Replacements in a two-helix minibinder against the Fis transcriptional activator of Legionella

The target was the Fis transcriptional activator from Legionella, a member of a family of small bacterial proteins that bind DNA and help to organise the chromosome. The chain used may be only one domain of it.

Target sequence: MEIIETNKAGTLSAAVTTLINTHIEAMGKNQVKNLYALVMEAIEPALFKEVLKFSHYNQSEAARCLGLSRGTLRTRLEAYFGEKYISKLKG

The site lay mostly on helices. Its centre was greasy, lined by target residues L12, A15, V16, L19, I20, L35, L38, V39 and A42. Around this ran a more polar rim, with the lysines K8, K49, K53, K84 and K88, the acids E41 and E78, and the aromatic residues Y80, F81 and Y85.

The binder was a minibinder of 79 residues.

Starting design: SKAEKMRIATANYNFVASLATLVYALQREDLLEKRAKAGGEERERIDEELRELKEDFIERKARLRARHERELEAIRAEN

Folding the sequences together gives this model.
Amino acid sequence: MEIIETNKAGTLSAAVTTLINTHIEAMGKNQVKNLYALVMEAIEPALFKEVLKFSHYNQSEAARCLGLSRGTLRTRLEAYFGEKYISKLKG
Amino acid sequence: SKAEKMRIATANYNFVASLATLVYALQREDLLEKRAKAGGEERERIDEELRELKEDFIERKARLRARHERELEAIRAEN
Repeated sequence: MEIIETNKAGTLSAAVTTLINTHIEAMGKNQVKNLYALVMEAIEPALFKEVLKFSHYNQSEAARCLGLSRGTLRTRLEAYFGEKYISKLKG
Repeated sequence: SKAEKMRIATANYNFVASLATLVYALQREDLLEKRAKAGGEERERIDEELRELKEDFIERKARLRARHERELEAIRAEN
């Protein structure tokens, strides 16, 4: 633990690698599909929250920063958080 | 087969849930580290962030579980 700050990226990489290998073993080699989307789904909630804070909840600015349409942004926010962050959106 | 489809759906759910848990754990550790160095109002603000992080994670887990249940039900209902 004493080197965790200097090695966080390495620790995350190792943990993600382990989760991916576990997933591949659970699926079977010919059944792994859409892994990129699964990874992004797990990470996007944190990403979206930080971008909303940066953009002061301006939906046009947040959507532009994320490279998404405003509609896509709202659809994913609803899927991840329900109405919590949608009710805070401006613009 | 339905059994194979359900196994695949469960593996996908377990993967997403496990990775989301890892992300939460790392975010929590980061905030706790900052909290240890903070005092007064800064510590209080970090405590609010920790509370919100936990609430969002609980809601996220619940939504993932509900989606998984709907997916399994849809597989069971296939012709």

In its modelled complex, helix 1 of the binder laid F15, V16, L19 and L22 against the greasy centre, while helix 2 faced the rim with charged residues such as D56, R60 and R67. Replacements were tried one mutant at a time, each built on the best design so far. All structures here are models, and every effect on binding is a computed estimate that no experiment has yet tested.

1. The binder with F15W + L19Y was predicted to underperform the best design so far by a wide margin, and the starting design was kept. Both residues sit on helix 1. F15 had packed against target L19, I20, H23, L35, L38 and V39; W15 lost most of these and turned towards T22, H23, A26 and M27. Y19 took up part of the vacated surface and hydrogen-bonded to H23, but the contacts of binder R7 with the backbone of A26 and M27 disappeared. The bulkier tryptophan was perhaps too large for the space F15 had filled, though the pair does not show which replacement did the harm.

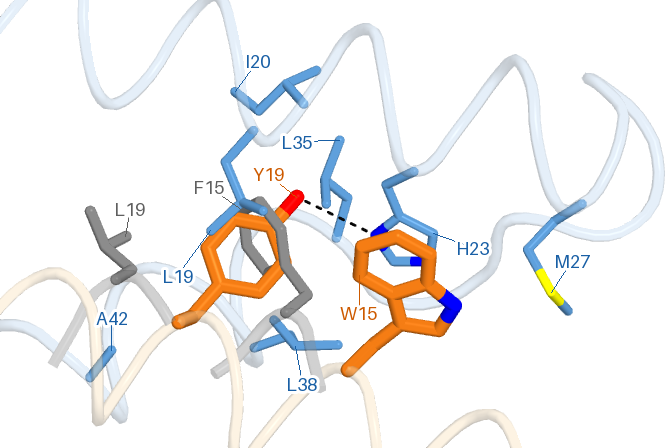
Close-up of F15W + L19Y, with the old side chains in gray, the new ones in orange and target residues L19, I20, H23, M27, L35, L38 and A42 in blue. The close-ups each come from a single predicted structure, whose polar contacts are dashed; the discussion ignores those that don't recur across predictions.

2. The F15W + E33L mutant's predicted grip on the target was far looser than before, so neither replacement was carried forward. F15 had filled the greasy centre, and E33, further along helix 1, had formed a salt bridge with target K8 while lying near the like-charged E5. The model gave no dependable placement for either new side chain. Leucine cannot pair with a lysine, but the cost of that loss cannot be separated from the effect of W15.

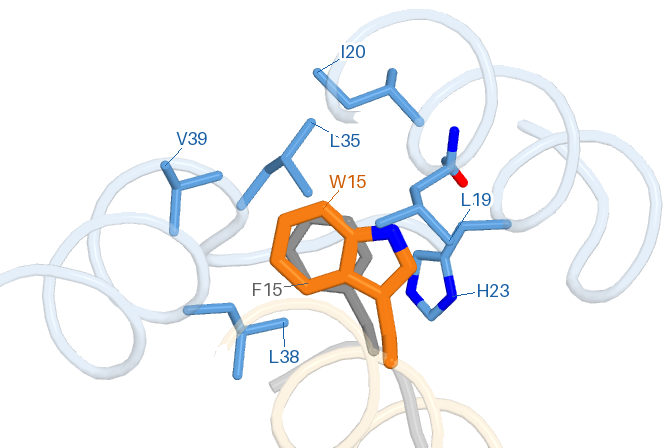
Close-up of F15W beside target residues L19, I20, H23, L35, L38 and V39.

3. With A20P made, recognition of the target was predicted to deteriorate severely, and the starting design remained the best. A20 lies within helix 1 and had only a marginal contact with target A42, so little was lost there directly. The new side chain could not be placed with confidence. A likely reason is that proline, which lacks the backbone N-H used in helical hydrogen bonding, disturbed the helix that carries the greasy contacts.

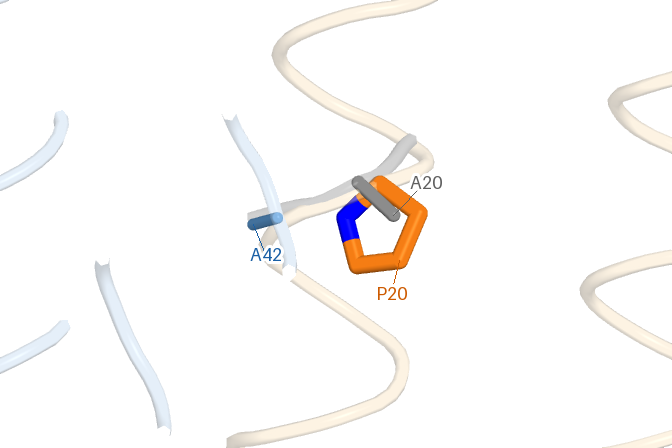
Close-up of A20P, with target residue A42 drawn.

4. Predicted engagement of the target by the R60F mutant intensified, and this became the best design so far. R60, on helix 2, had paired with target E41 through a salt bridge, hydrogen-bonded to its backbone and packed on P45 and Y80. F60 gave up both polar links but kept the packing on P45 and Y80. Elsewhere, A20 now packed on A42, while the salt bridge from binder E49 to K53 was lost. An aromatic ring probably suits the proline and tyrosine surface better than a charged chain does, and binder R67 still paired with E41.

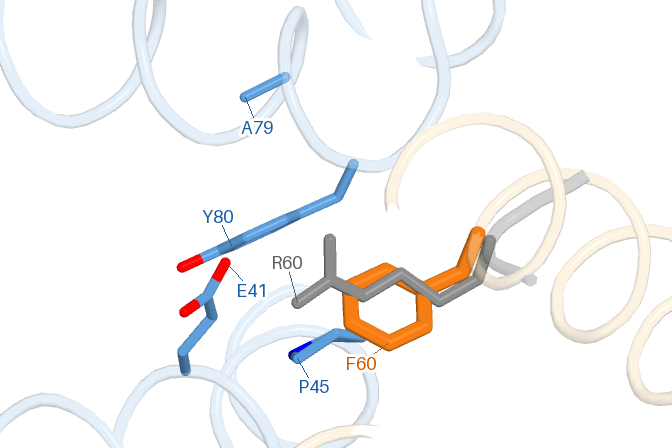
Close-up of R60F, with target residues E41, P45, A79 and Y80 drawn.

5. For the F15L + R63K mutant, predicted affinity was down, and F15 and R63 were both retained. L15 still packed on target L19, I20, H23 and L38 but no longer reached L35 or V39. On helix 2, R63 had hydrogen-bonded to the backbone of E78 and packed on Y80 and F81, whereas K63 made only glancing contacts there. Leucine is smaller than phenylalanine and may have filled the centre less completely, but the two replacements were not tested apart.

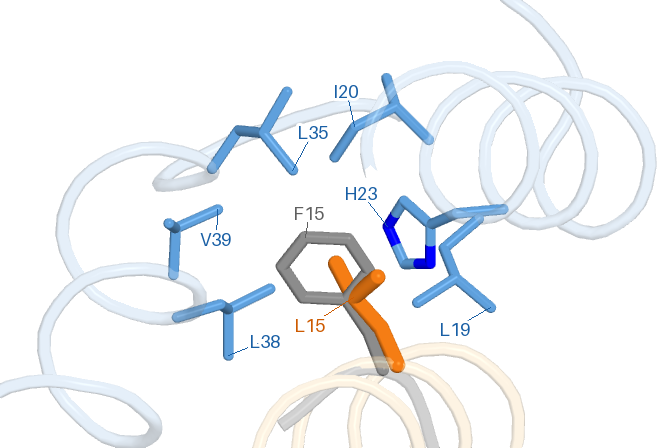
Close-up of F15L beside target residues L19, I20, H23, L35, L38 and V39.

6. The binder with R63G was predicted to underperform the best design so far, which therefore kept its arginine. Glycine has no side chain, and the hydrogen bond to the backbone of target E78 and the packing on Y80 and F81 all vanished. The neighbouring binder residue E59 also lost its packing on F81. Here the replacement stood alone, so the loss can be assigned to position 63, most plausibly to the missing arginine contacts.

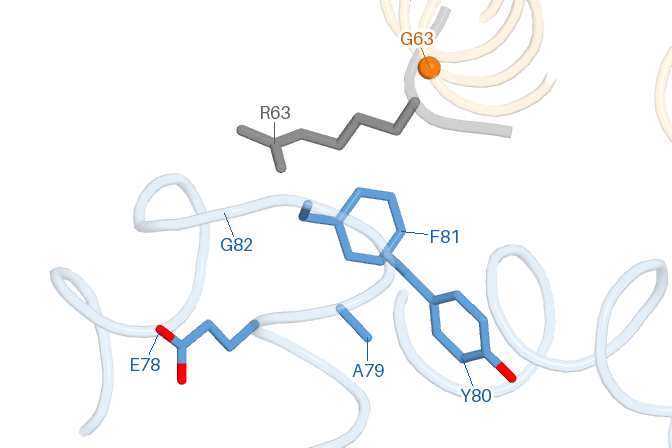
Close-up of R63G, with target residues E78, A79, Y80, F81 and G82 drawn.

7. The D56F mutant's predicted grip on the target was looser than before, and the aspartate stayed. D56, on helix 2, had formed salt bridges with target K49 and K84 and a hydrogen bond to Y85. F56 packed on P45, A46, K49 and F81 instead, and F60 lost its packing on Y80. Binder E59 gained a salt bridge with K84, while E52 lost its own. The result suggests that a negative charge between two lysines was worth more than additional greasy contact.

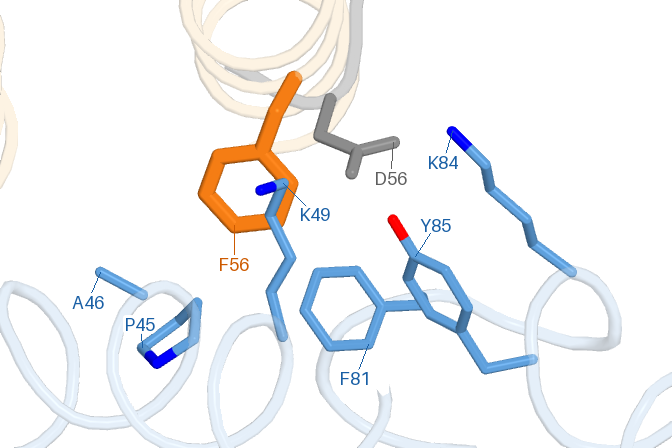
Close-up of D56F, with target residues P45, A46, K49, F81, K84 and Y85 drawn.

8. With S18E + L22R made, recognition of the target was predicted to continue unaltered, and neither replacement was adopted. On helix 1, E18 packed on target L19 as S18 had done. R22 kept the contact of L22 with A15 but not the one with L12. The region apparently tolerated both charged side chains, perhaps because much of the original packing survived, although opposing effects within the pair cannot be excluded.

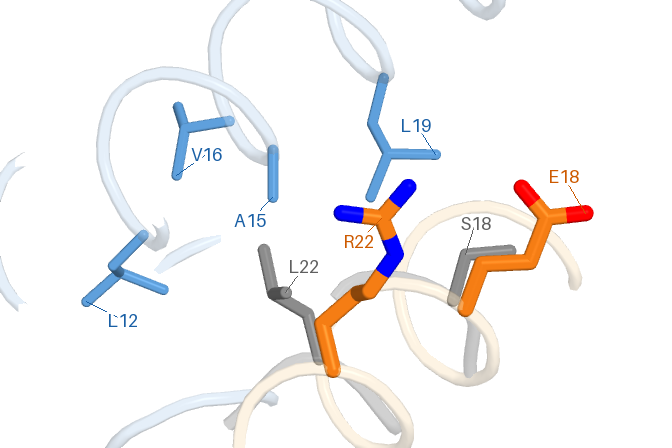
Close-up of S18E + L22R, with target residues L12, A15, V16 and L19 drawn.

9. Predicted engagement of the target by the L19W mutant waned, and L19 was kept. W19 retained the packing of the leucine on target L19, V39 and A42 and added V16 and I43. In exchange, the backbone hydrogen bond from binder A11 to H23 was lost, as was the packing of binder V16 on A42 and of S18 on L19. The larger side chain may have displaced its neighbours, so that more contact at one position meant less around it.

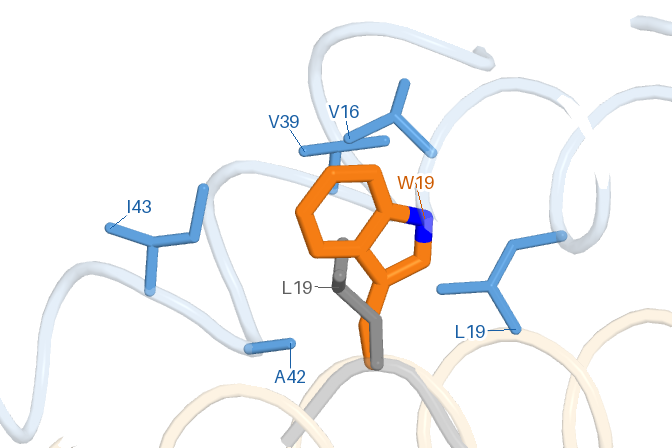
Close-up of L19W, with target residues V16, L19, V39, A42 and I43 drawn.

10. For the S18N + E59I mutant, predicted affinity was up, and both replacements passed into the best design so far. N18 on helix 1 packed on target L19 just as the serine had, and I59 on helix 2 packed on F81 just as the glutamate had. Around them, D56 now packed on K84, E55 took over a salt bridge with K84 from E52, and R63 packed on G82. A greasy isoleucine is a reasonable partner for a phenylalanine, but the gain belongs to the pair.

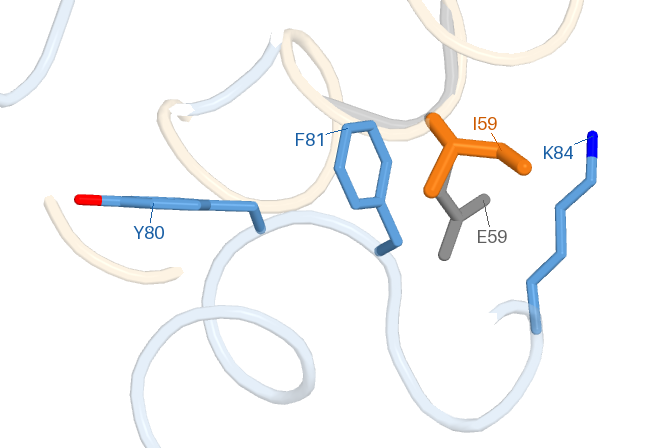
Close-up of E59I beside target residues Y80, F81 and K84.

11. The binder with V16K + R67H was predicted to underperform the best design so far, and both original residues were kept. V16, on helix 1, had packed on target L38, E41 and A42; K16 held only L38 by packing and formed a salt bridge with E41. On helix 2, R67 had paired with the same E41, while H67 made no lasting contact. One salt bridge thus replaced another as greasy contact was lost, which may explain the decline without dividing the blame.

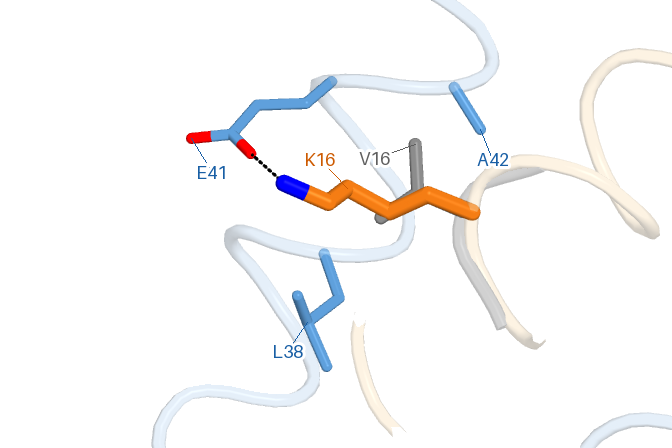
Close-up of V16K, with target residues L38, E41 and A42 drawn.

12. The R67K mutant's predicted grip on the target was no tighter or looser than before, and the arginine was left in place. Lysine kept the salt bridge with target E41. A positive charge seems to be what matters at this point on helix 2, rather than the particular group that bears it.

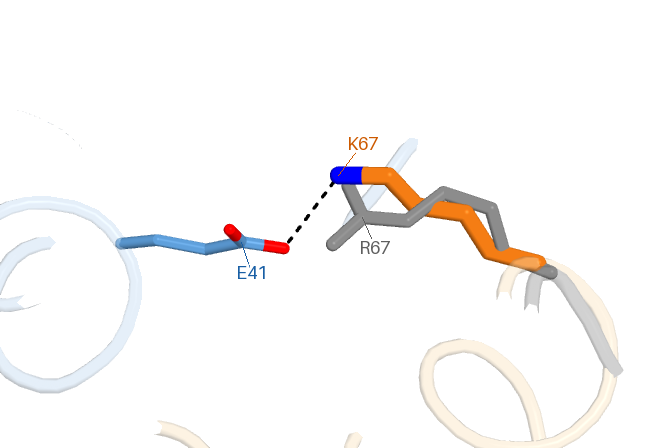
Close-up of R67K, with target residue E41 drawn.

13. With E4D + R7Q made, recognition of the target was predicted to continue unaltered, and the best design so far was not changed. E4, near the start of helix 1, had only grazed target Q31, and D4 did not touch the target steadily. R7 had hydrogen-bonded to the backbone of A26 and M27; Q7 kept the link to A26. The salt bridge from binder E55 to K84 was also lost, at no visible cost. Glutamine, being polar, could still serve part of the arginine's role.

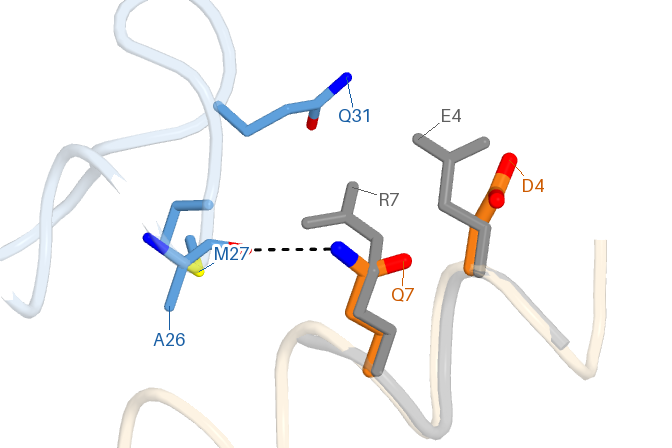
Close-up of E4D + R7Q, with target residues A26, M27 and Q31 drawn.

14. Predicted engagement of the target by the D56W + I59F mutant waned greatly, and neither replacement was kept. W56 packed on target K49 and F81 but lost the salt bridges with K49 and K84 and the hydrogen bond to Y85. F59 moved from F81 to K84, and binder R63 lost its salt bridge with E78. Removing the negative charge at position 56 is a likely contributor, as D56F had also done so, but the share due to F59 is unknown.

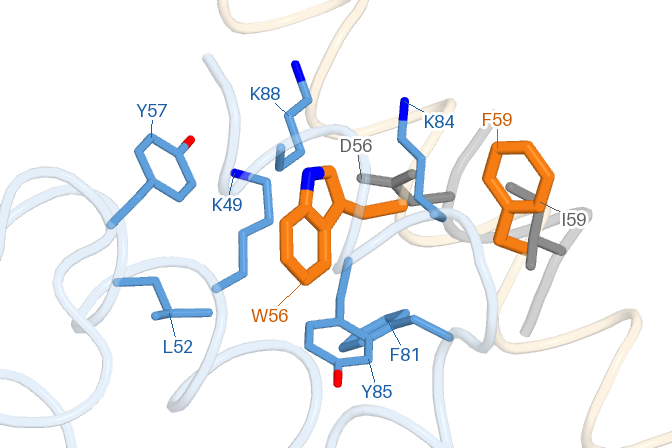
Close-up of D56W + I59F, with target residues K49, L52, Y57, F81, K84, Y85 and K88 drawn.

15. For the V23T mutant, predicted affinity was down, and the valine was retained. V23, on helix 1, had made light contact with target A42, I43 and A46, of which T23 kept only A46. Threonine is close to valine in size but carries a hydroxyl group, which probably suits this greasy edge less well.

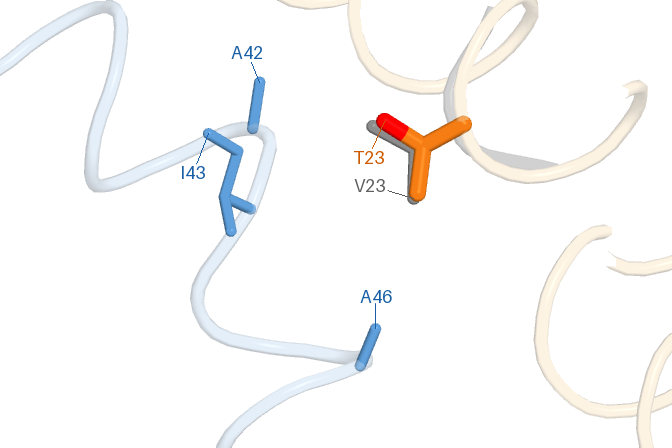
Close-up of V23T, with target residues A42, I43 and A46 drawn.

16. The binder with L26V + R67K was predicted to match the best design so far, and it was not adopted. V26, shorter than the leucine, merely brushed target L12, on which L26 had packed from helix 1. K67 again paired with E41, as it had when tested alone. The contact with L12 therefore appeared to contribute little.

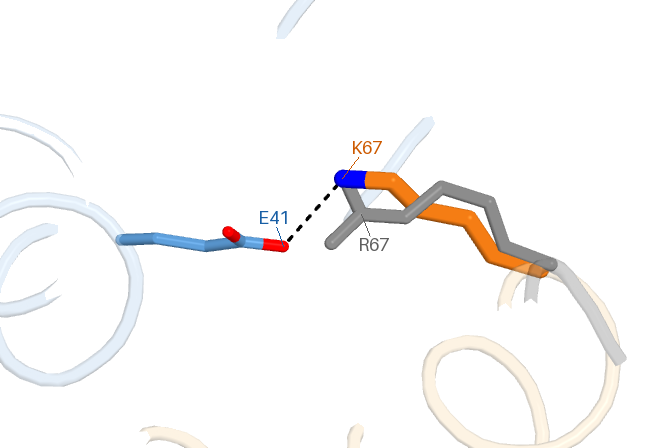
Close-up of R67K, with target residue E41 drawn.

17. The E4D mutant's predicted grip on the target was no tighter or looser than before, and E4 stayed. The slight contact with target Q31 was lost, and so again was the salt bridge from binder E55 to K84. Both residues are acidic, and the position lies at the margin of the interface, so a small effect is unsurprising.

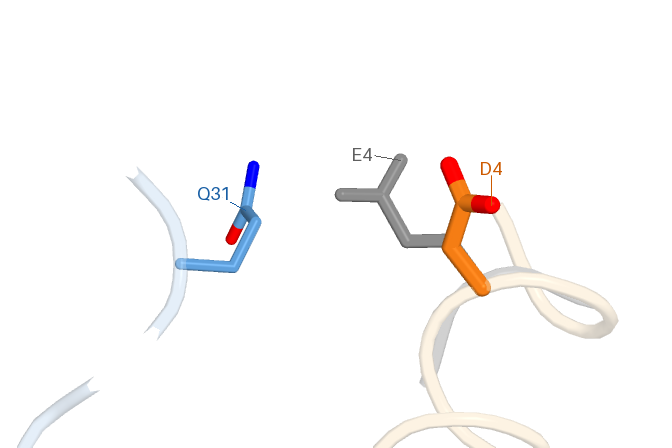
Close-up of E4D, with target residue Q31 drawn.

18. With R65K made, recognition of the target was predicted to continue unaltered, and the arginine was kept. Neither R65 nor K65, on helix 2, made steady contact with the target, and the positive charge was preserved.

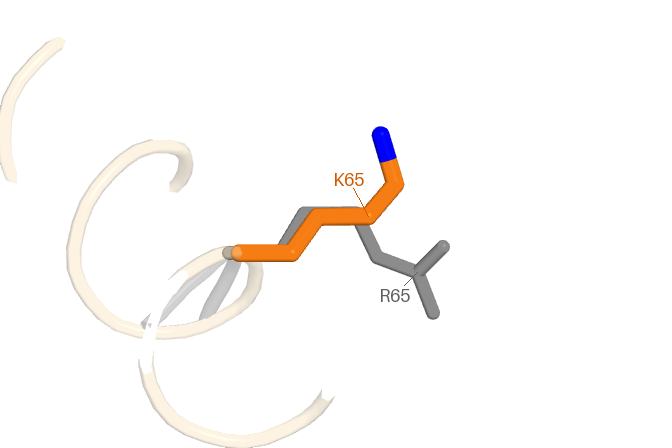
Close-up of R65K, where no target residue lies close enough to be drawn.

The overall best was thus the starting design with R60F + S18N + E59I, predicted to bind far better than the start.

Final design: SKAEKMRIATANYNFVANLATLVYALQREDLLEKRAKAGGEERERIDEELRELKEDFIIFKARLRARHERELEAIRAEN

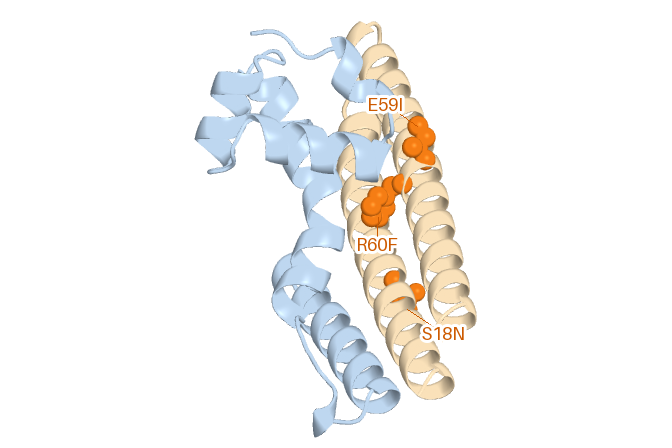
The whole final complex, with the target in pale blue, the binder in pale orange and the side chains that differ from the start as orange spheres.

Taken together, the predictions favored a binder that set a greasy helix against the centre of this target and a mixed helix against its rim. On helix 1, F15 and L19 carried the core. Tryptophan at 19 was unfavorable by itself, and the other changes at these two positions fared badly only in company, so their separate costs remain uncertain. V23 was preferred to threonine, V16 probably needs to stay greasy, and proline at position 20 is to be avoided. Charge was tolerated nearer the edge, at positions 18 and 22 together. On helix 2, position 56 called for an acid facing target K49 and K84, position 60 for an aromatic ring on P45 and Y80, and position 63 for the long, charged arginine near E78 and F81. Position 67 needed a positive charge facing E41, met equally by arginine or lysine. Isoleucine at 59 and asparagine at 18 were favored as a pair only. Positions 4 and 65 mattered little, and the salt bridge from E55 to K84 appeared dispensable. More contact was not in itself a reliable guide: larger side chains could add packing and still be predicted to weaken binding.